Side-chain swaps in a minibinder against a malvid C2 domain-containing protein

The target was a C2 domain-containing protein from malvids.

Target sequence: MEFRPLDVTVLSAKGLKDVNLMTKMDVYAVVSISGDPRTAQKTPVDKDCGSSPKWHFPMKFTLDDAAAHANRLTLVFKIMSDRSLGDREVGSVHVPVKELLDAASVVDGKKSDDVAPPPALENVMSYCVRTPKGKPKGTLEFSYRFGEN

Starting binder sequence: SDSDFSPGEQKEIKALRISLGALLQKGYDIAAEFTSIEQLDKLSEFLKPLVKKEIKKFKVSPRLLKYHFEIGDQMLDHFYQKSKKDILEDKASN

This is the structural model for those sequences.
């Protein structure tokens, strides 16, 4: 089995559904591969951010390279409101890893000649957040970079 | 305004807002599953006596108690209006 490193930076969200009645939301994201809890990693909580959290938080994942190219893996973001009486899902984003691989291939095909490899370049992506009821509400931004296997 | 009261009274007002906030947050989470205004009306009527009971737990002066009831009315109304907006927005997307 060959492994594929994936670096993700969870940047920010905006326009999120406000699931809190009286207080501004404190928001974090849980990021996993295909919803597998063994792969799950969390951002810090952005306190008092309301509908517009900013994290800029790096995460590292190790993927099955064959599964990624076969479109069997999904990068899953679950956006949560942190609350003392019980956390509430604000929404989620599901990104096929194959889609990220394809976007990275286009960027790599335009590499500069005659220059040292550029600093670790990350593709920036923006996706619509879907509430648990399936309604679009807000957007999530993240960047990513695949490593060499 | 909360600032019209002494620091000791403001501490009581803050405790009330926290207590009612927790109660009404539970109501709001329940209301998130509703699809009709009728469901919301029934929950709102159920919550009114619970809010009053919570307020009556505070042993405060008559002036401060009256203010507590005004806060309760405002928070109940906010709960209702926000829940109603959510229901109507969900319907509009159909």
């Amino acid at each position: 089995m060959e492994f594929r490193p994936l670096d993700v930076t969870v940047l920010s969200a905006k326009g999120l559904k406000d699931v809190n009645l009286m207080t501004k939301m404190d928001v974090y994201a849980v990021v996993s591969i295909s919803g597998d809890p063994r792969t799950a990693q969390k951002t810090p909580v952005d306190k008092d951010c309301g509908s517009s959290p900013k994290w800029h938080f790096p995460m590292k994942f190790t993927l099955d390279d064959a599964a990624a190219h076969a479109n069997r893996l999904t990068l899953v973001f679950k956006i949560m409101s942190d609350r003392s009486l019980g956390d509430r899902e604000v929404g989620s984003v599901h990104v096929p890893v194959k889609e990220l691989l394809d976007a990275a291939s286009v960027v790599d095909g335009k590499k500069s000649d005659d220059v040292a490899p550029p600093p670790a370049l990350e593709n920036v992506m923006s996706y619509c957040v879907r509430t648990p009821k399936g309604k679009p509400k807000g957007t999530l931004e993240f960047s990513y970079r695949f490593g060499e296997n | 305004s909360d600032s019209d009261f002494s620091p000791g009274e403001q501490k009581e007002i803050k405790a009330l807002r926290i207590s009612l906030g927790a109660l009404l947050q539970k109501g709001y989470d329940i209301a998130a599953e509703f699809t009709s205004i009728e469901q919301l009306d029934k929950l709102s009527e159920f919550l009114k006596p619970l809010v009053k009971k919570e307020i009556k737990k505070f042993k405060v002066s008559p002036r401060l108690l009256k203010y507590h009831f005004e806060i309760g009315d405002q928070m109940l109304d906010h709960f209702y209006q926000k829940s109603k907006k959510d229901i109507l927005e969900d319907k509009a997307s159909n």

Every structure and binding outcome here was predicted by computation, and none was measured.

The first candidate carried D29W, and its predicted affinity trailed that of the starting design. D29, on the binder's first helix, had formed salt bridges with R83 and R88 of the target. With tryptophan there, the binder could not be placed on the target with any confidence. The swap removed a negative charge from between two arginines and put a large ring in its place, and either change could have been responsible.

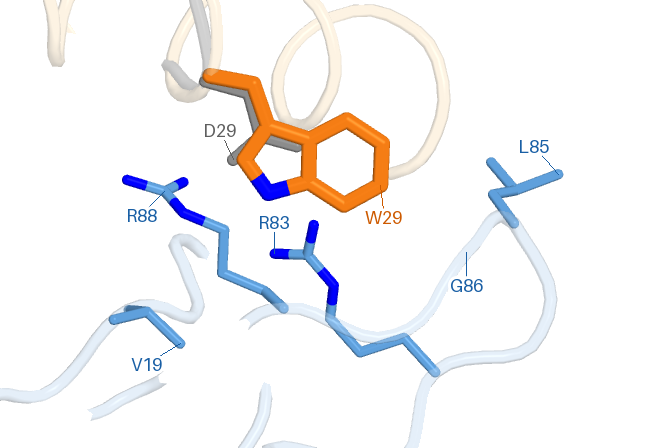
D29W near target V19, R83, L85, G86 and R88, with the variant overlaid on the earlier pose, the old side chain in gray, the new one in orange and the target's residues in blue. Only one of the repeated predictions is pictured each time, with dashes for its possible hydrogen bonds; the text goes by what most predictions agree on, which may be fewer bonds.

With H78F, F79Y and K82P introduced together, the prediction was for weaker binding than at the start. All three positions lay on the binder's third helix and had packed against target L21. H78 had also touched target M22 and hydrogen-bonded to the L21 backbone, while K82 had paired with target D18 and bonded to the backbone of N20. The variant had no reliable docking position. Proline was a natural suspect, since it removes the charge and disrupts a helix, but the three swaps were not separated.

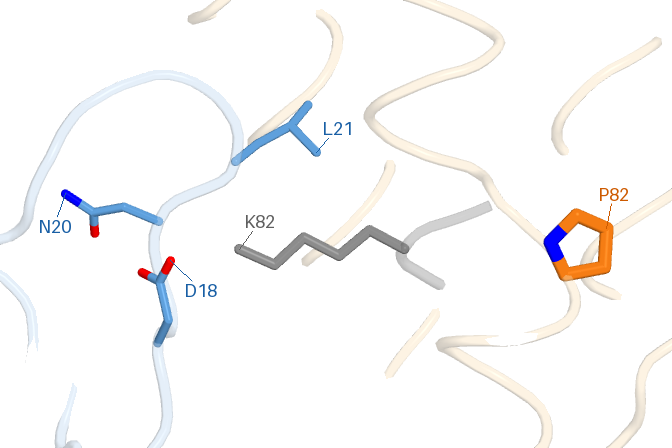
K82P beside target D18, N20 and L21, with the variant overlaid on the earlier pose.

Next came K26Y, Y28I and D29S, and modelled binding fell below that of the starting design. On the first helix, K26 had only grazed target L85, but Y28 had rested against target V19 and L21, and D29 had held the two arginines. Isoleucine lacks the broad face of a tyrosine ring, and serine cannot form a salt bridge. Either loss might explain why the modelled complex became uncertain, though a contribution from K26Y could not be excluded.

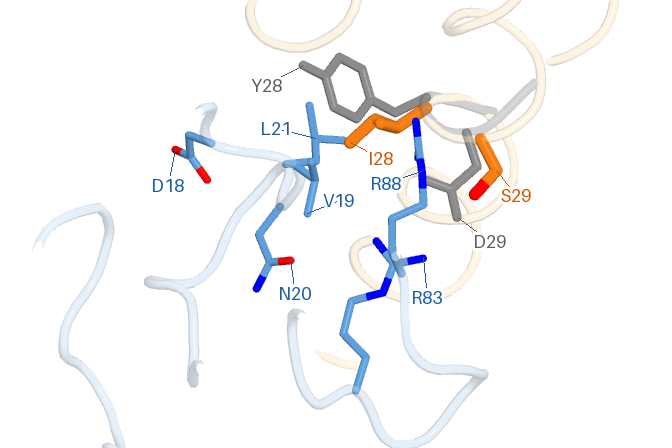
Y28I and D29S, overlaid on the earlier pose, with target D18, V19, N20, L21, R83 and R88.

Predicted binding strength for the A32F candidate was lower than for the starting design. A32, on the first helix, had made a hydrogen bond to target K133 through its backbone. Phenylalanine has the same backbone atoms, yet the variant gave no dependable complex. I would infer that the ring was too bulky for this spot, although no clash was established.

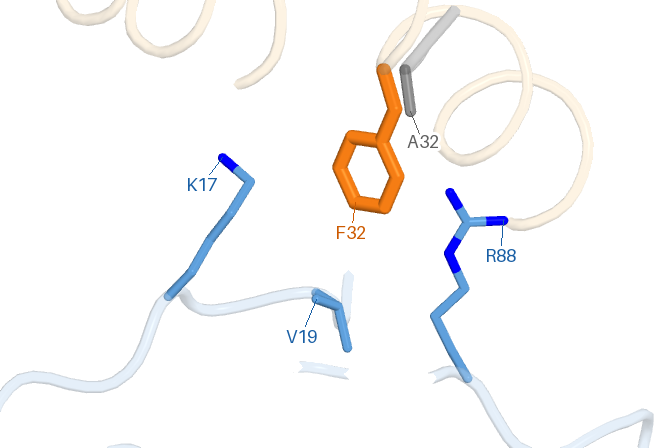
A32F with target K17, V19 and R88.

The candidate combining A22D, K26P and F34Y was expected to bind less strongly than the starting design. These residues had been at the margins of the interface: A22 and K26 on the first helix brushed target L85, and F34, in the following loop, brushed target K133. Such light contacts did little to explain why the binder's placement became doubtful. A proline within the helix may have distorted the segment carrying Q25, Y28 and D29, but it was not tested alone.

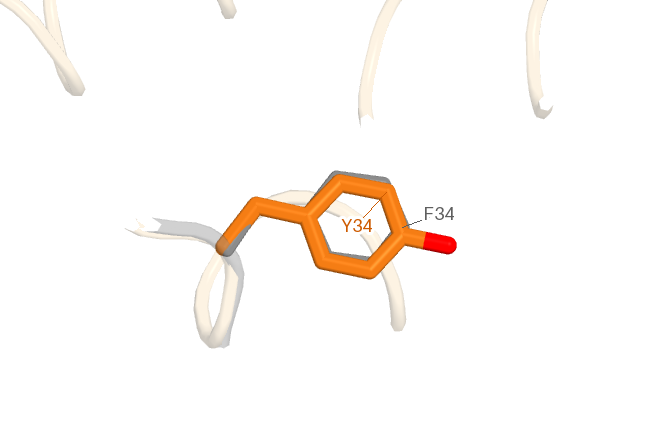
F34Y, overlaid on the earlier pose, with no target residue near enough to be drawn.

With Y28V alone, the computed affinity trailed that of the starting design. The tyrosine had covered target V19 and L21, and with valine no convincing bound arrangement emerged. Valine is hydrophobic but short, and its branched side chain is less suited to a helix. Together with the earlier candidate containing isoleucine, this suggested that the position needed the reach and flat surface of a ring.

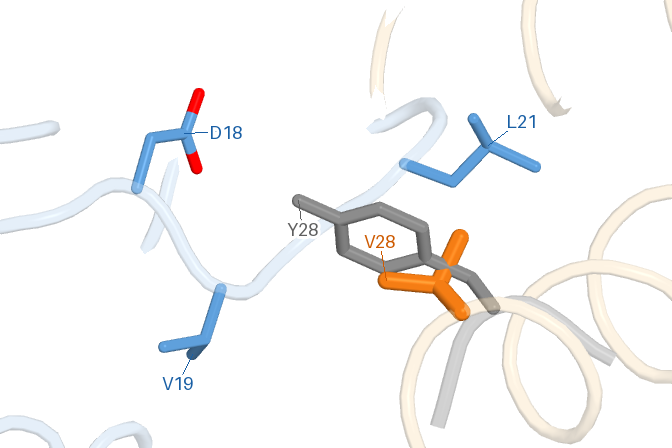
Y28V facing target D18, V19 and L21.

When H78K was introduced, the prediction was a large improvement over the starting design. The histidine on the third helix had packed against target L21 and M22 and bonded to the L21 backbone, whereas the lysine kept only the packing against M22. Elsewhere, binder K82 traded its hydrogen bond to the backbone of target N20 for one to the backbone of D18, and binder E89 gained a salt bridge with target K137. A flexible chain in place of a ring may have let the helix settle more comfortably against this target loop, though the local contacts alone did not account for so large a gain. This became the best design so far, and H78K was carried forward.

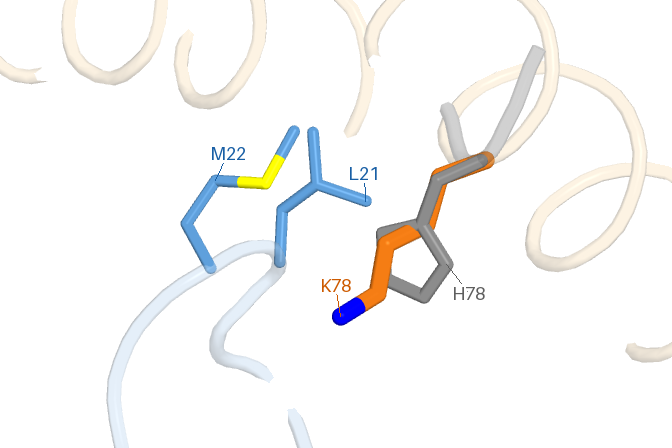
H78K next to target L21 and M22.

On that background came K91I, and predicted binding deteriorated sharply against the best design so far. K91, near the end of the third helix, had made no persistent contact with the target, yet the isoleucine variant could not be docked with confidence. The contacts offered no explanation. An effect on the helix itself, which carried D90 right next door, was one possibility.

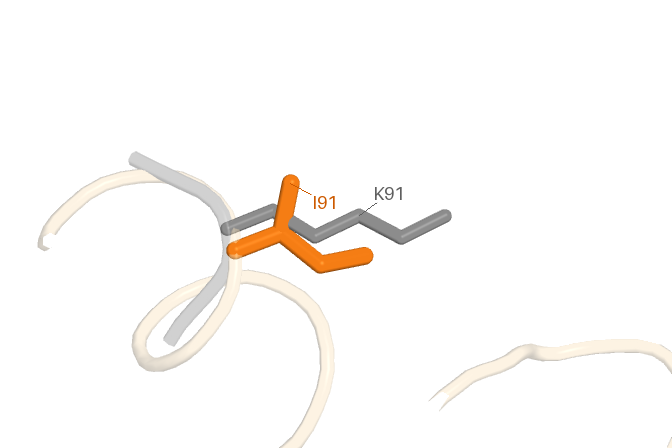
K91I, with no target residue close enough to appear.

Modelled binding strength for the E33K candidate was lower than for the best design so far. E33, at the end of the first helix, had lightly touched target K133, and the lysine made no lasting contact. The target presented several basic side chains here, including R88 and K133, so reversing the charge probably replaced a mild attraction with repulsion.

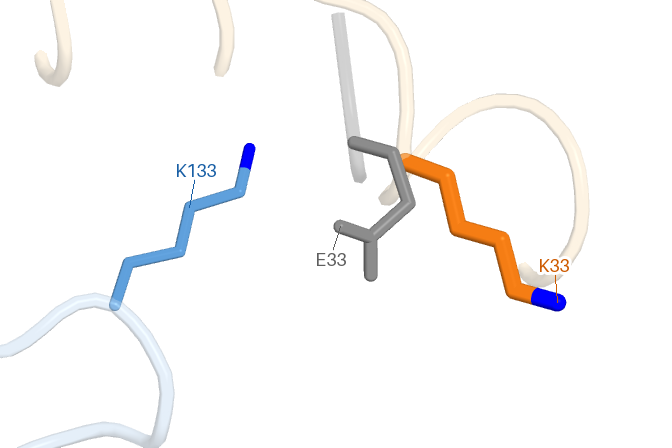
E33K and target K133.

The candidate with E45A, D73E and D86M was predicted to bind far less strongly than the best design so far. E45 on the second helix and D73 on the third had no regular contact with the target, while D86 on the third had formed a salt bridge with target K17. The variant's position on the target was unresolved. The salt bridge was the only direct contact these residues had to lose, but that did not establish which swap did the damage.

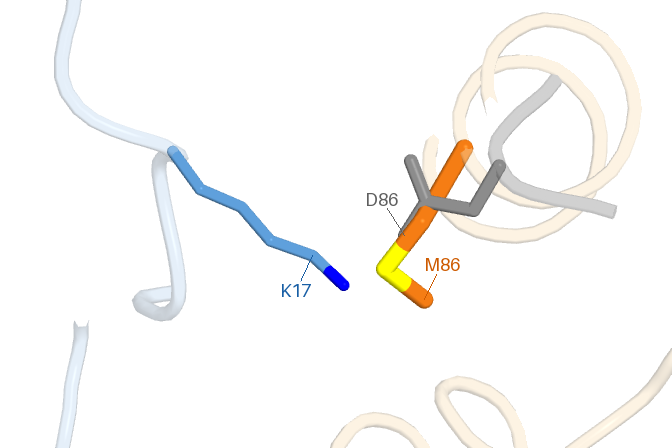
D86M, from the candidate that also carried E45A and D73E, with target K17.

The predicted affinity conferred by E9Q, T35D and D86M exceeded that of the best design so far. Position 9, on the first helix, stayed out of the interface as either residue. In the loop after that helix, T35 had made no steady contact, but D35 formed a salt bridge with target K133. M86 gave up the salt bridge with target K17 and packed against that residue instead, as a methionine can along the hydrocarbon part of a lysine.

There were changes elsewhere too. Binder Y28 gained a hydrogen bond to the backbone of target D18 and packing against N20, and binder D29 packed against target R88. The bond from binder K82 to the D18 backbone was lost, as was the pairing of binder E89 with target K137. The new charge pair at D35 was an appealing explanation for the gain, but no swap was isolated. D86M, at least, was evidently not enough by itself to doom a design. All three swaps were carried forward with H78K as the new best design so far.

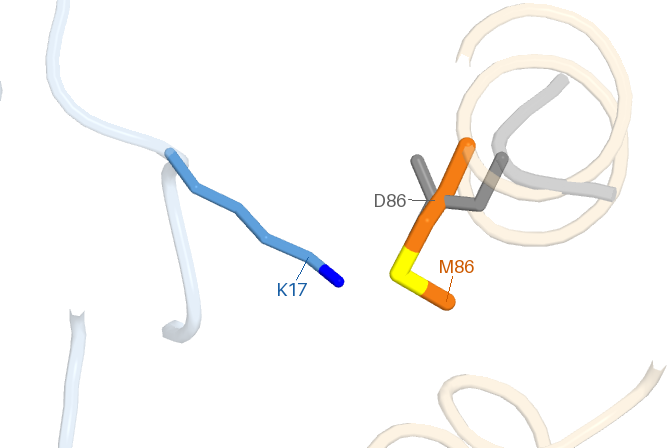
D86M, from the candidate that also carried E9Q and T35D, with target K17.

With E70K introduced, the prediction was essentially no change from the best design so far. Neither glutamate nor lysine at this third-helix position made sustained contact with the target. Unlike the charge reversal at position 33, this one presumably lay too far from the target's basic residues to matter. It was not kept.

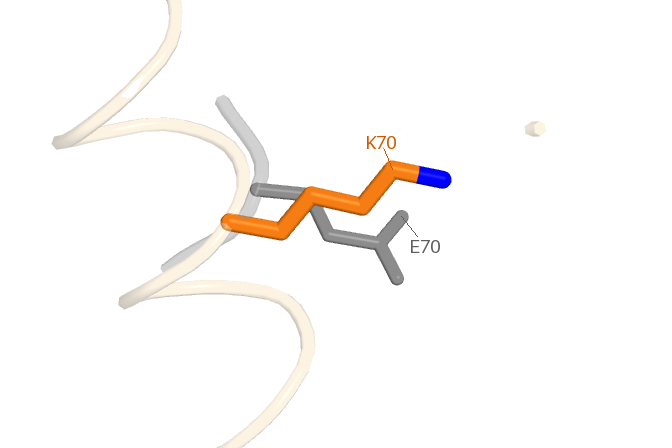
E70K, with no target residue within drawing range.

Then came D29Q, and computed binding dropped far below that of the best design so far. The aspartate had been making a salt bridge with target R83, along with packing and a backbone hydrogen bond to target R88. With glutamine, there was no trustworthy model of the complex. Tryptophan, serine (alongside other swaps) and now glutamine had all fared worse here. They differ widely in size but all lack a negative charge, which pointed to the carboxylate as the important feature.

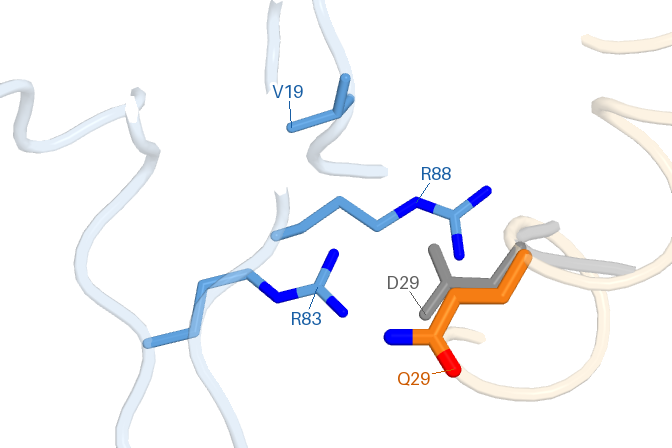
D29Q, overlaid on the earlier pose, among target V19, R83 and R88.

Predicted binding strength for D73E on its own was about level with the best design so far. The swap lengthened an acidic side chain on the third helix, and neither version engaged the target. It was not retained. Its neutrality cast some suspicion on E45A in the earlier triple swap, although the backgrounds differed and E45A was never tried alone.

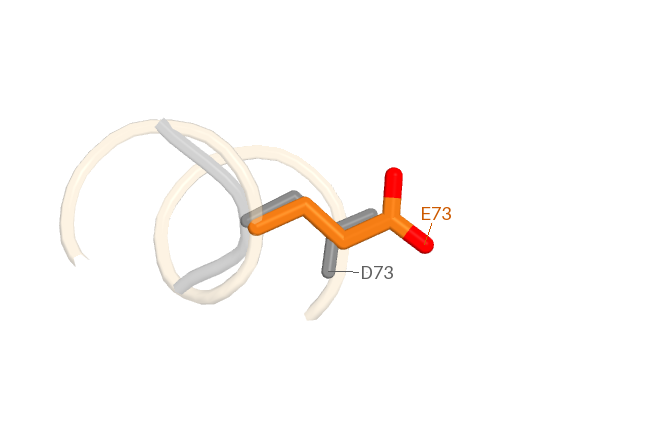
D73E, with no target residue near enough to be shown.

The K66A candidate was expected to bind about as strongly as the best design so far. Neither the lysine nor the alanine at this third-helix position held a contact with the target, and alanine generally sits well in a helix. The best design so far stayed as it was.

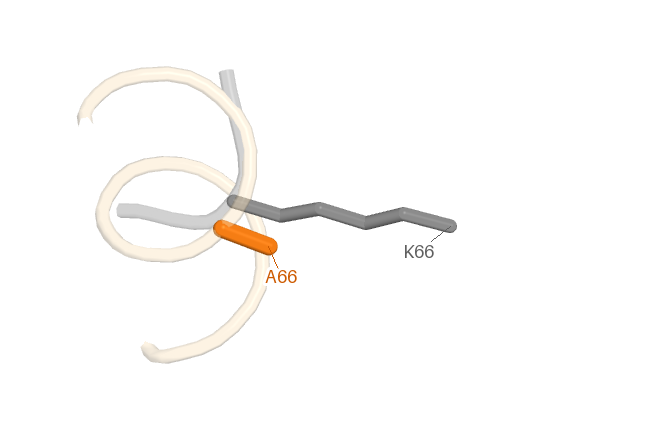
K66A, with no target residue close enough to be drawn.

With F34D, the predicted affinity trailed that of the best design so far. In the loop, F34 had made a backbone hydrogen bond to target K133, while D34 only skimmed that residue. Binder E33 picked up a backbone bond to K133, but binder D29 lost its backbone bond to target R88, and binder D90 lost its salt bridge with K133. The phenyl ring may have helped hold the loop in shape, or another acid between E33 and D35 may have crowded like charges. Simply adding negative charge near K133 did not help.

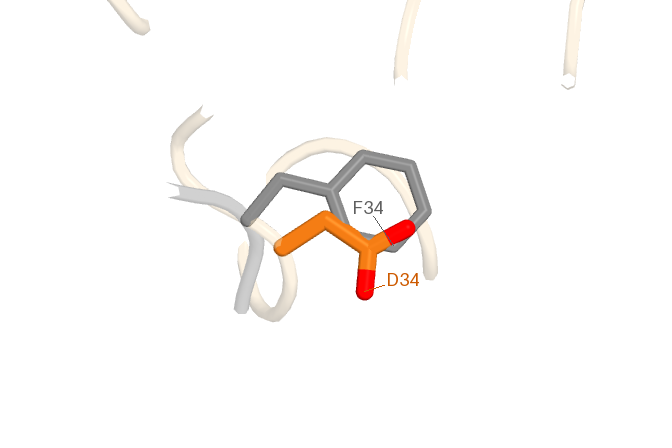
F34D, with no target residue lying close enough to appear.

The best design overall carried E9Q, T35D, H78K and D86M. It was predicted to bind far better than the starting design, with a confidently modelled interface.

Final binder sequence: SDSDFSPGQQKEIKALRISLGALLQKGYDIAAEFDSIEQLDKLSEFLKPLVKKEIKKFKVSPRLLKYHFEIGDQMLDKFYQKSKKMILEDKASN

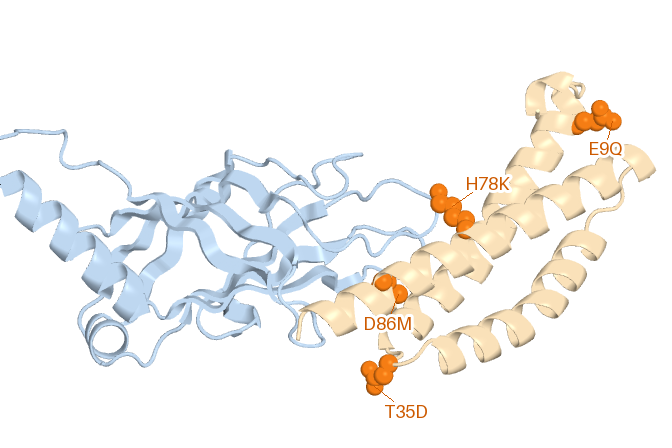
The whole final complex, with the target in pale blue, the binder in pale orange and the side chains that differ from the start as orange spheres.

The predictions favored a binder that gripped the target's loop from K17 to M22 with two helices. On the first, Q25 bonded to the backbone of target V19 and L21, and the aromatic Y28 covered V19, N20 and L21. On the third, M75 and K78 packed against target M22 and F79 against L21, while K82 paired with D18 and bonded to the loop's backbone. Flexible lysine was preferred to histidine at position 78, and methionine was accommodated at position 86 against target K17.

Around that patch, the predictions favored well-placed acids facing the target's basic residues: binder D29 against R83, E33 against R88, D35 against K133, and D90 against K17 and K133. Binder N94 added a hydrogen bond to target K135. They disfavored removing the charge at binder position 29, reversing it at 33, putting a smaller branched residue at 28, adding a ring at 32 or placing an acid at 34. Both candidates with a proline in a contacting helix also fared worse, though each carried other swaps. Positions 66, 70 and 73 tolerated the changes tried, but K91I showed that a swap outside the interface could still carry a large predicted cost.